# Designing an antibody against a nuclear transport factor 2 family protein

The target is a nuclear transport factor 2 family protein from Chloroflexota.

Target sequence: MTQTESVVQELLALDQERLQAMADNDVDTLNRILSDDLSYVHTSAAVDTKESFTSGIASGRLNYESIVSSNTAVRLYGDDTALVTGNADVRVNGNEFSLQFTDVYIKKDAGWQLVSWHATRLP

Starting antibody Fv, numbered sequentially along each chain: VH: QVQLQQSGPRLVRPSQTLSLTCAISGDSDKTKIKMYSWIRQSPSRGLEWLGRTLLKIKWTNDYAVSVKSRITVNPDTSRNQFTLQLNSVTPEDTALYYCARRAKGYYILDIWGQGTLVTVSS VL: QSALTQPASVSGSPGQSITISCTGTSSDIGLRNFISWYQQHPDKAPKVLLYEVSKRPSGVSSRFSGSKSGNTASLTISGLQAEDQADYHCSSYVPFVGYVFGGGTKLTVL

Predicted starting complex, target first:
């Protein structure tokens, strides 16, 4: 596996781990993956910070019964910036819908972290 | 470790309600995500997922389309168990019924009860 | 309901390799990552063999491997042993639908 292919697989696995942590209320994993300056833009255009997002997961304001990605791809820019794009099928607080997303990851001293999630609801 | 123990009647008459109970032991951490499903198995249809109940903050339920009009899954947190009710059964509901738990984060059924063969006949 | 298609039976001799197919649609196999295989011995509940197409839980032999191409997932058993004689079930978690299963494959070790 080339170095580029290895980084792509690492980011795909990390993004999957993040989604699983949301569905599993795994705030410790989310705190590791989410950057302190996170901007999380929901399909409603509501915006969470890392703090309000993880609090929302813990309290049930964001109760992801499932979130399953598909059609995911990674684009690398330089050594420290990556986009993950794809679709997700979501059930959150009893609401089922599909979305298209763009994630931005930045590589920091401790590893890759999510700095931006932006989602558009699909019909 | 987590164990699932099933109980309930093995013979049910057509048009009646099939009721089964799945008791959960060894799952003492109330803060962890819990998802429990009912699955049945017959020679003609193989394994068939019927529905689930999921506890994160509150219990929510999902049911397979094929049985959605007849099924209810009821958690009972005070007894650490959950039940399956399938109304208006026919002989086609004869099957080996299992309860099972989802492994965290993987969407697999990793712990299963021992199975209960339920016969629907007059 | 959409059901995943598996061969009803396969057979092999000890030491050989066999492959069991599981075919569906793009919506239940092709586009999905949560594809699993279960092994079921007689009178026993199914046991997870593989998950996420090809991952093995702790304690599962590396003789079991999985792959997906297009709308077909495959389980391969290498170095076939007598205790591998069992039923094998594929499944996929399909959002908004739930778990879907194949019809099962009986493996006979001759």
């Amino acid at each position: 596996m080339t170095q580029t292919e290895s980084v792509v697989q690492e980011l795909l696995a990390l993004d999957q781990e993040r989604l699983q942590a949301m569905a599993d209320n795994d705030v410790d994993t989310l705190n590791r993956i989410l950057s302190d300056d996170l901007s999380y833009v929901h399909t409603s255009a509501a915006v969470d910070t890392k703090e309000s997002f993880t609090s929302g997961i813990a309290s049930g304001r964001l109760n992801y019964e499932s979130i399953v990605s598909s059609n995911t791809a990674v684009r690398l820019y330089g050594d420290d910036t990556a986009l993950v794009t794809g679709n997700a099928d979501v059930r959150v607080n009893g609401n089922e819908f599909s979305l298209q997303f763009t994630d931005v990851y930045i590589k920091k001293d401790a590893g890759w972290q999510l700095v931006s999630w932006h989602a558009t609801r699909l019909p | 470790q987590v164990q699932l123990q099933q109980s309930g009647p093995r013979l049910v008459r057509p048009s009646q309600t099939l009721s089964l109970t799945c008791a959960i032991s060894g799952d003492s951490d109330k803060t962890k995500i819990k998802m429990y499903s009912w699955i049945r198995q017959s020679p003609s249809r193989g394994l068939e997922w019927l529905g689930r109940t999921l506890l994160k903050i509150k219990w929510t339920n999902d049911y397979a389309v094929s049985v959605k009009s007849r099924i209810t899954v009821n958690p009972d947190t005070s007894r650490n168990q959950f039940t399956l009710q399938l109304n208006s059964v026919t002989p086609e509901d004869t099957a080996l019924y299992y309860c099972a738990r989802r492994a965290k984060g993987y969407y697999i059924l990793d712990i299963w009860g021992q199975g209960t063969l339920v016969t629907v006949s007059s | 309901q959409s059901a995943l298609t598996q061969p009803a039976s396969v057979s092999g001799s000890p030491g050989q390799s066999i492959t069991i197919s599981c075919t569906g649609t793009s919506s239940d196999i092709g586009l999905r990552n949560f594809i699993s295989w279960y092994q079921q011995h007689p009178d026993k509940a199914p046991k997870v063999l593989l998950y996420e197409v090809s991952k093995r839980p702790s304690g599962v032999s590396s003789r079991f491997s999985g792959s997906k191409s297009g709308n077909t997932a495959s389980l391969t058993i290498s170095g076939l042993q007598a205790e591998d004689q069992a039923d094998y079930h594929c499944s996929s978690y399909v959002p908004f639908v739930g778990y879907v299963f194949g019809g099962g494959t009986k493996l006979t070790v001759l």

All structures and binding outcomes here are computed rather than measured.

## 1. Light L31N

How would light L31N change engagement with the target? Predicted engagement stays about the same. This CDR-L1 leucine only grazes target S70, and asparagine merely brushes S70 and N71, suggesting a peripheral position. The starting design remains the current lead.

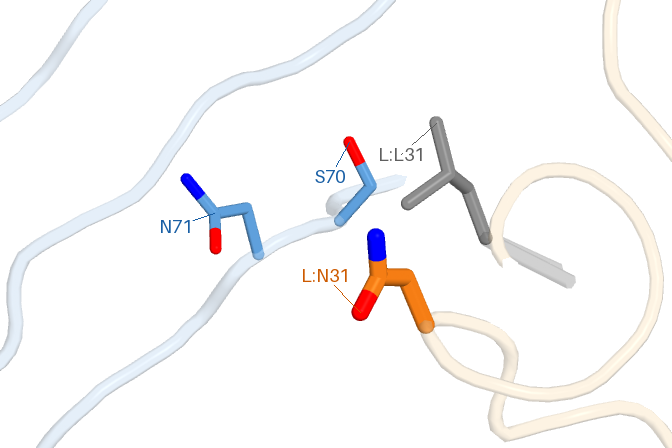
Light L31N, with the old side chain gray, the new one orange, and target S70 and N71 blue. Only one of the repeated predictions is pictured each time, with dashes for its possible hydrogen bonds; the text follows the consensus of the predictions, so the two can differ.

## 2. Heavy K56S

Does heavy K56S weaken the interaction? Yes, the predicted interaction is far weaker. The CDR-H2 lysine hydrogen-bonds to target N25 and N63 and the backbones of A23 and Y64. Serine is probably too short to reach them, though the variant cannot be placed reliably. Lysine stays.

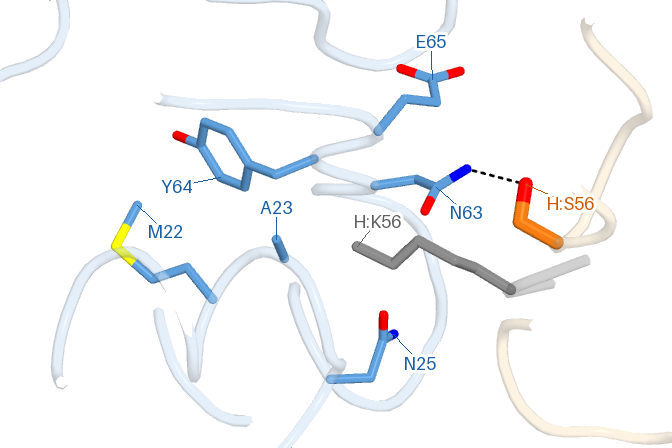
Heavy K56S with target A23, N25, N63 and Y64.

## 3. Heavy Y106F

Does heavy Y106F favor or disfavor binding? Neither, in the prediction. This CDR-H3 tyrosine skims target Q20, while phenylalanine makes no consistent contact. The hydroxyl seems to contribute little, and the current lead stands.

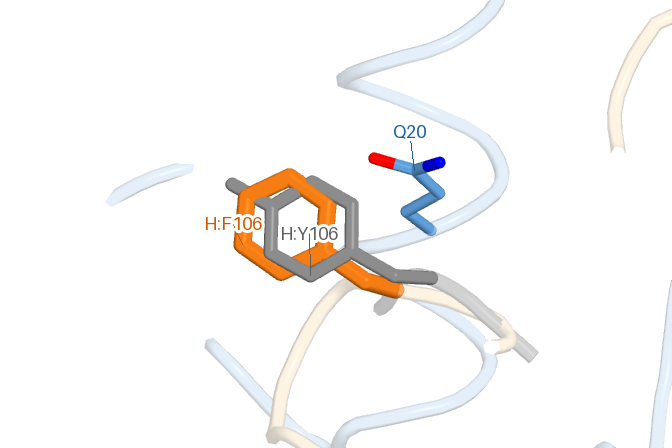
Heavy Y106F with target Q20.

## 4. Light R32K

Is the light R32K variant predicted to bind more strongly? No, it appears to bind more weakly. The CDR-L1 arginine forms a salt bridge with target D89. Lysine keeps the charge, but its placement is uncertain, so arginine's reach and flat guanidinium group may matter. The mutation is dropped.

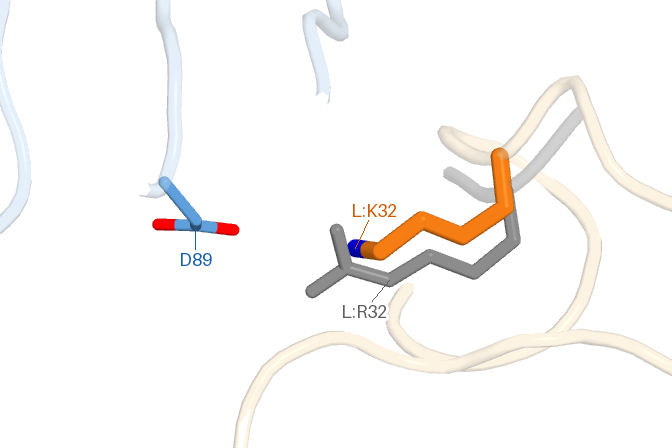
Light R32K with target D89.

## 5. Heavy I33G, heavy I57V and light P95S

Do heavy I33G, heavy I57V and light P95S make a weaker binder? Yes, far weaker by prediction, so none is kept. Heavy I33 rests against target D24 and N25, heavy I57 against target G60, and light P95 against target V68 and D89. Smaller residues could loosen this fit, but there is no dependable structure, and the effects cannot be separated.

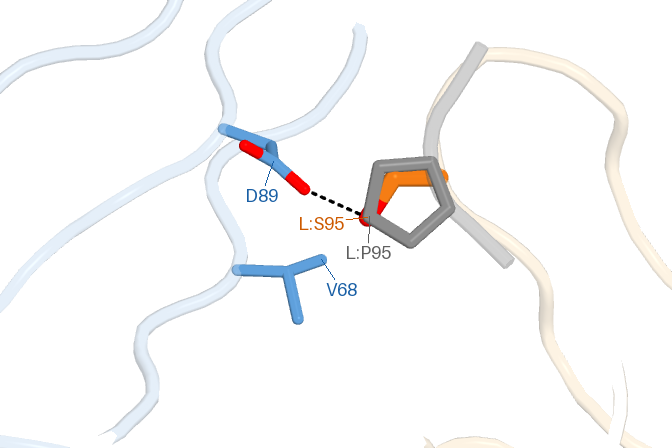
Light P95S with target V68 and D89.

## 6. Heavy R52S, K56H and I57H

Does the variant with heavy R52S, K56H and I57H outperform the current lead? No, it is predicted to underperform badly and is discarded. These CDR-H2 mutations remove a positive charge near target R91, but also replace the hydrogen-bonding lysine and the isoleucine against target G60. The new contacts are unclear, though variant 2 makes the lost lysine a plausible cause.

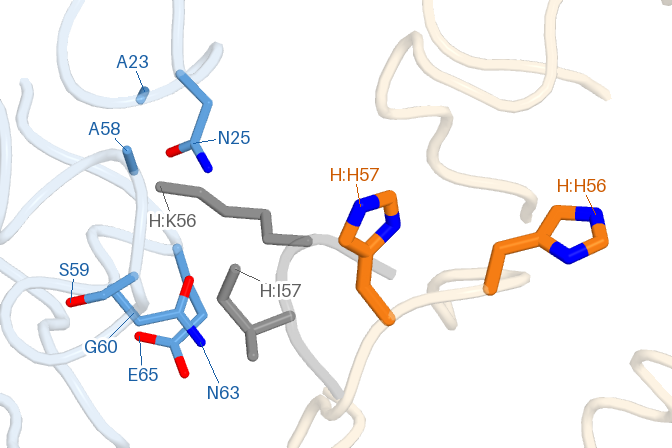
Heavy K56H and I57H, overlaid on the earlier design's pose, with target A23, N25, G60 and N63.

## 7. Heavy I33A, M35Y and R102K

How would heavy I33A, M35Y and R102K change engagement? They greatly strengthen predicted engagement, and this variant becomes the current lead.

In CDR-H1, heavy M35 has no lasting contact, whereas tyrosine hydrogen-bonds to target D24 and the A23 backbone. Heavy A33 still meets target D24 but gives up N25. In CDR-H3, heavy K102 only grazes target Q20, losing arginine's salt bridge to D24, while heavy K104 gains one to target D26. Tyrosine's hydroxyl plausibly suits this polar patch, but no mutation can take the credit alone.

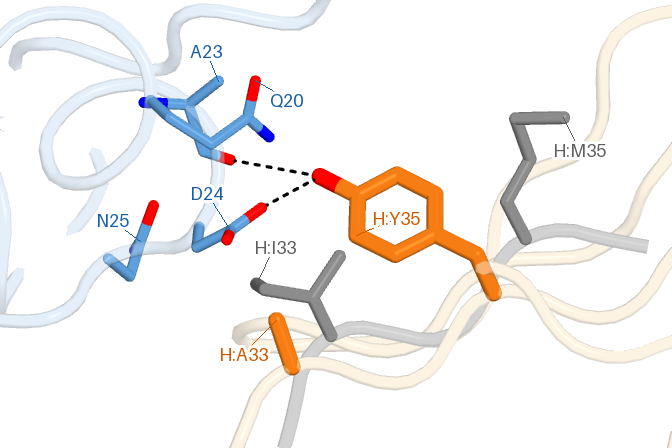
Heavy I33A and M35Y with target Q20, A23, D24 and N25.

## 8. Light R32Y

Does light R32Y weaken the interaction? Yes, the computed interaction weakens sharply. Tyrosine lies against target V68 and hydrogen-bonds to D89, but a neutral side chain cannot form the salt bridge. Together with the lysine result, this suggests that both charge and shape count. Arginine stays.

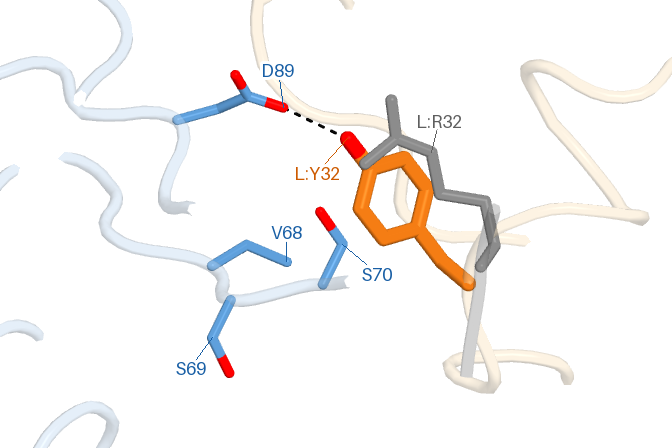
Light R32Y with target V68 and D89.

## 9. Heavy Y107S, light F34Y and light P95N

Do heavy Y107S, light F34Y and light P95N favor or disfavor binding? They strongly disfavor predicted binding and are dropped. Heavy Y107 hydrogen-bonds to target Q20, light F34 sits against target Q16 and V68, and light P95 meets target V68 and D89. All the replacements are more polar, which may spoil this packing, but no trustworthy arrangement emerges to confirm it.

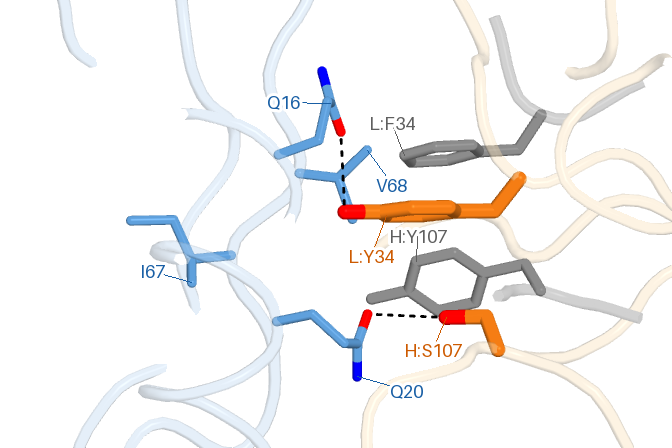
Light F34Y and heavy Y107S with target Q16, Q20 and V68.

## 10. Light P95A

Is the light P95A variant predicted to bind more strongly? No, it appears to bind much more weakly. The proline fits against target V68 and D89, and its ring probably also holds CDR-L3 in shape. Alanine is smaller and leaves the backbone freer, and its contacts are unresolved. Proline is retained.

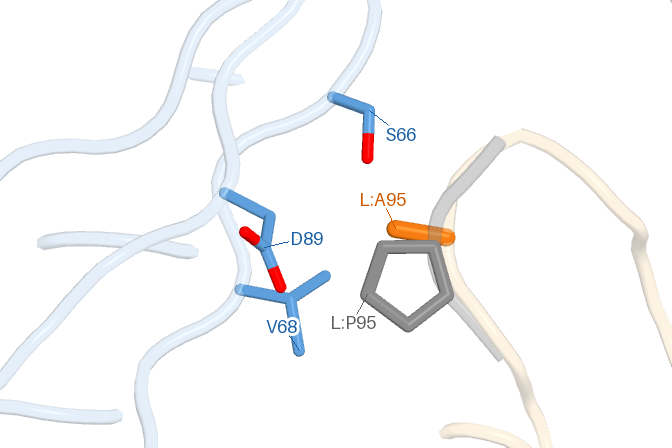
Light P95A, overlaid on the earlier design's pose, with target S66, V68 and D89.

## 11. Heavy Y107N

Does heavy Y107N make a weaker binder? Yes, it is expected to be far weaker. The CDR-H3 tyrosine both leans on target Q20 and hydrogen-bonds to it. Asparagine, which cannot be placed with confidence, can form hydrogen bonds too, so the missing ring may be the problem. Tyrosine stays.

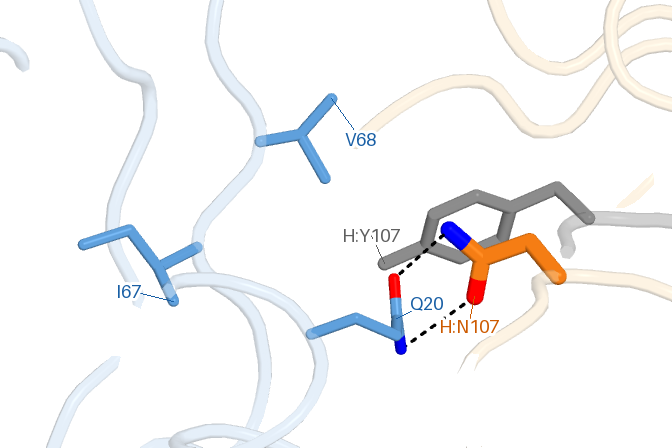
Heavy Y107N with target Q20, I67 and V68.

## 12. Heavy I57V

Does the heavy I57V variant outperform the current lead? Yes, it is predicted to bind better and takes over. The CDR-H2 isoleucine only brushes target N25 and the target stretch from I57 to G60. Valine settles against target S59, and heavy L54 gains contact with target E65. The shorter side chain may let the loop seat better, a benefit not seen in variant 5's combination.

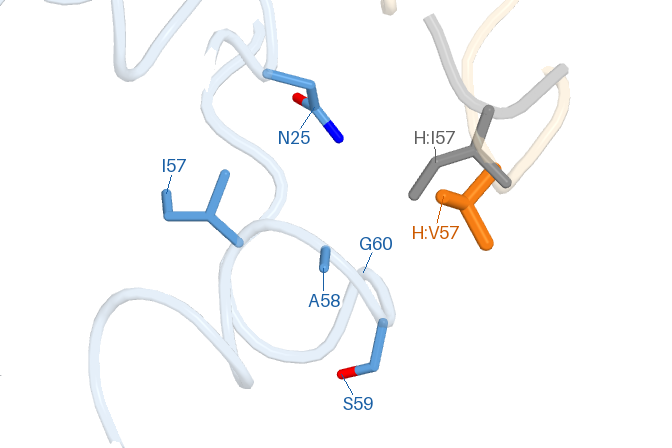
Heavy I57V with target N25, S59 and G60.

## 13. Heavy I108L

How would heavy I108L change engagement? Modelled engagement becomes much stronger, and the mutation is carried forward. Neither residue at this CDR-H3 position makes steady target contact, so direct interactions do not explain the gain.

Elsewhere, heavy Y35 gains hydrogen bonds to the target Y64 and E65 backbones, and heavy Y107 to target Q20. Heavy R52 loses its bond to the target E65 backbone, and light F96 leaves target V90. Leucine's different branching may reposition neighboring loops.

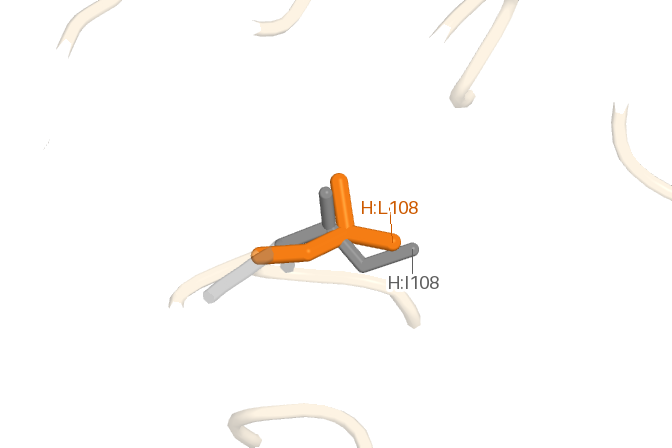
Heavy I108L, with no target residue close enough to draw.

## 14. Heavy Y107R

Does heavy Y107R weaken the interaction? Yes, the predicted loss is large, and the mutation is rejected. Tyrosine now lies against target Q20 and V68 while hydrogen-bonding to Q20 and the I67 backbone. A flexible, charged arginine probably cannot reproduce that fit, although its own position is uncertain.

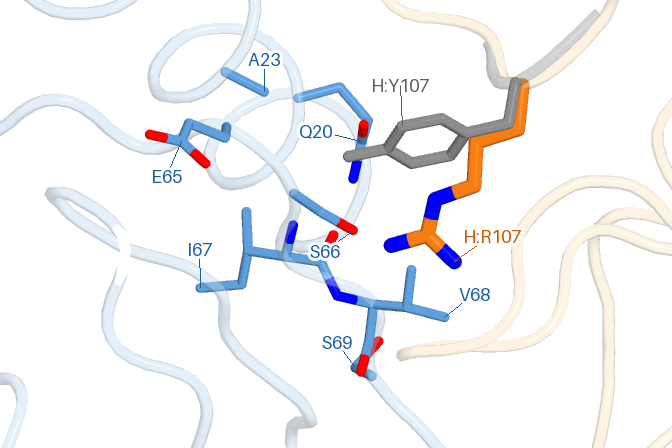
Heavy Y107R, overlaid on the earlier design's pose, with target Q20, I67 and V68.

## 15. Heavy Y107G

Does heavy Y107G favor or disfavor binding? It strongly disfavors computed binding. Glycine keeps none of tyrosine's contacts. Heavy Y35 also loses its bond to the target Y64 backbone, and heavy K104 its packing against target D26.

Heavy K32 gains a salt bridge to target D26, while heavy Y106 and light F96 meet target V68 and V90, respectively. These apparently cannot replace the tyrosine, which stays.

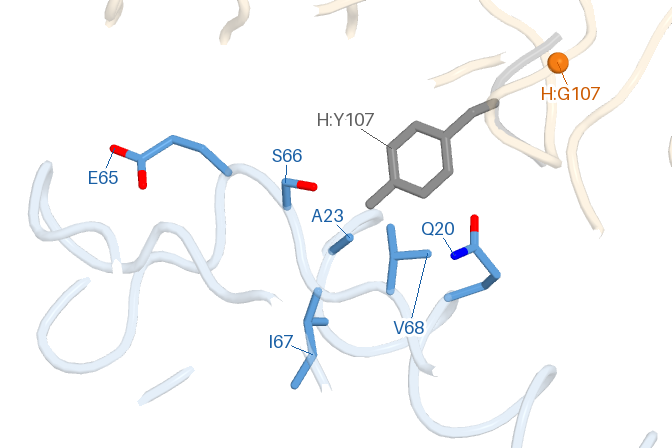
Heavy Y107G with target Q20, I67 and V68.

## What this target wants from a binder

The best design carries heavy I33A, M35Y, I57V, R102K and I108L. Its interface is confidently modelled, and it is predicted to bind far better than the start.

Final sequence: VH: QVQLQQSGPRLVRPSQTLSLTCAISGDSDKTKAKYYSWIRQSPSRGLEWLGRTLLKVKWTNDYAVSVKSRITVNPDTSRNQFTLQLNSVTPEDTALYYCARKAKGYYLLDIWGQGTLVTVSS VL: QSALTQPASVSGSPGQSITISCTGTSSDIGLRNFISWYQQHPDKAPKVLLYEVSKRPSGVSSRFSGSKSGNTASLTISGLQAEDQADYHCSSYVPFVGYVFGGGTKLTVL

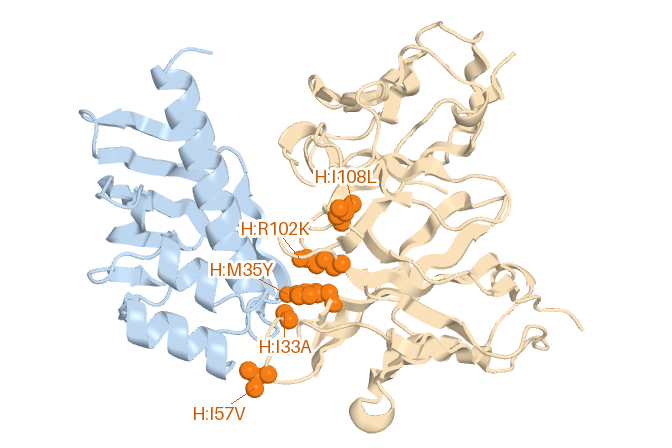
The final complex, with the target pale blue, the binder pale orange and the mutated side chains as orange spheres.

On the heavy chain, the predictions favor long hydrogen-bond donors that reach the target's backbone: Y35 and K56 around target A23 and Y64, and Y107 at target I67, with its ring against Q20 and V68. Compact heavy A33 and V57 fit closely, while L108 seems to help indirectly. In the final model, heavy K102, K104 and D62 form salt bridges with target D24, D26 and R91, respectively.

On the light chain, they favor R32 opposite target D89 and a rigid P95 against target V68, which light F34 and Y93 also cover with aromatic rings.

They argue against shortening heavy K56, replacing heavy Y107 or light P95, or assuming that lysine can stand in for light R32.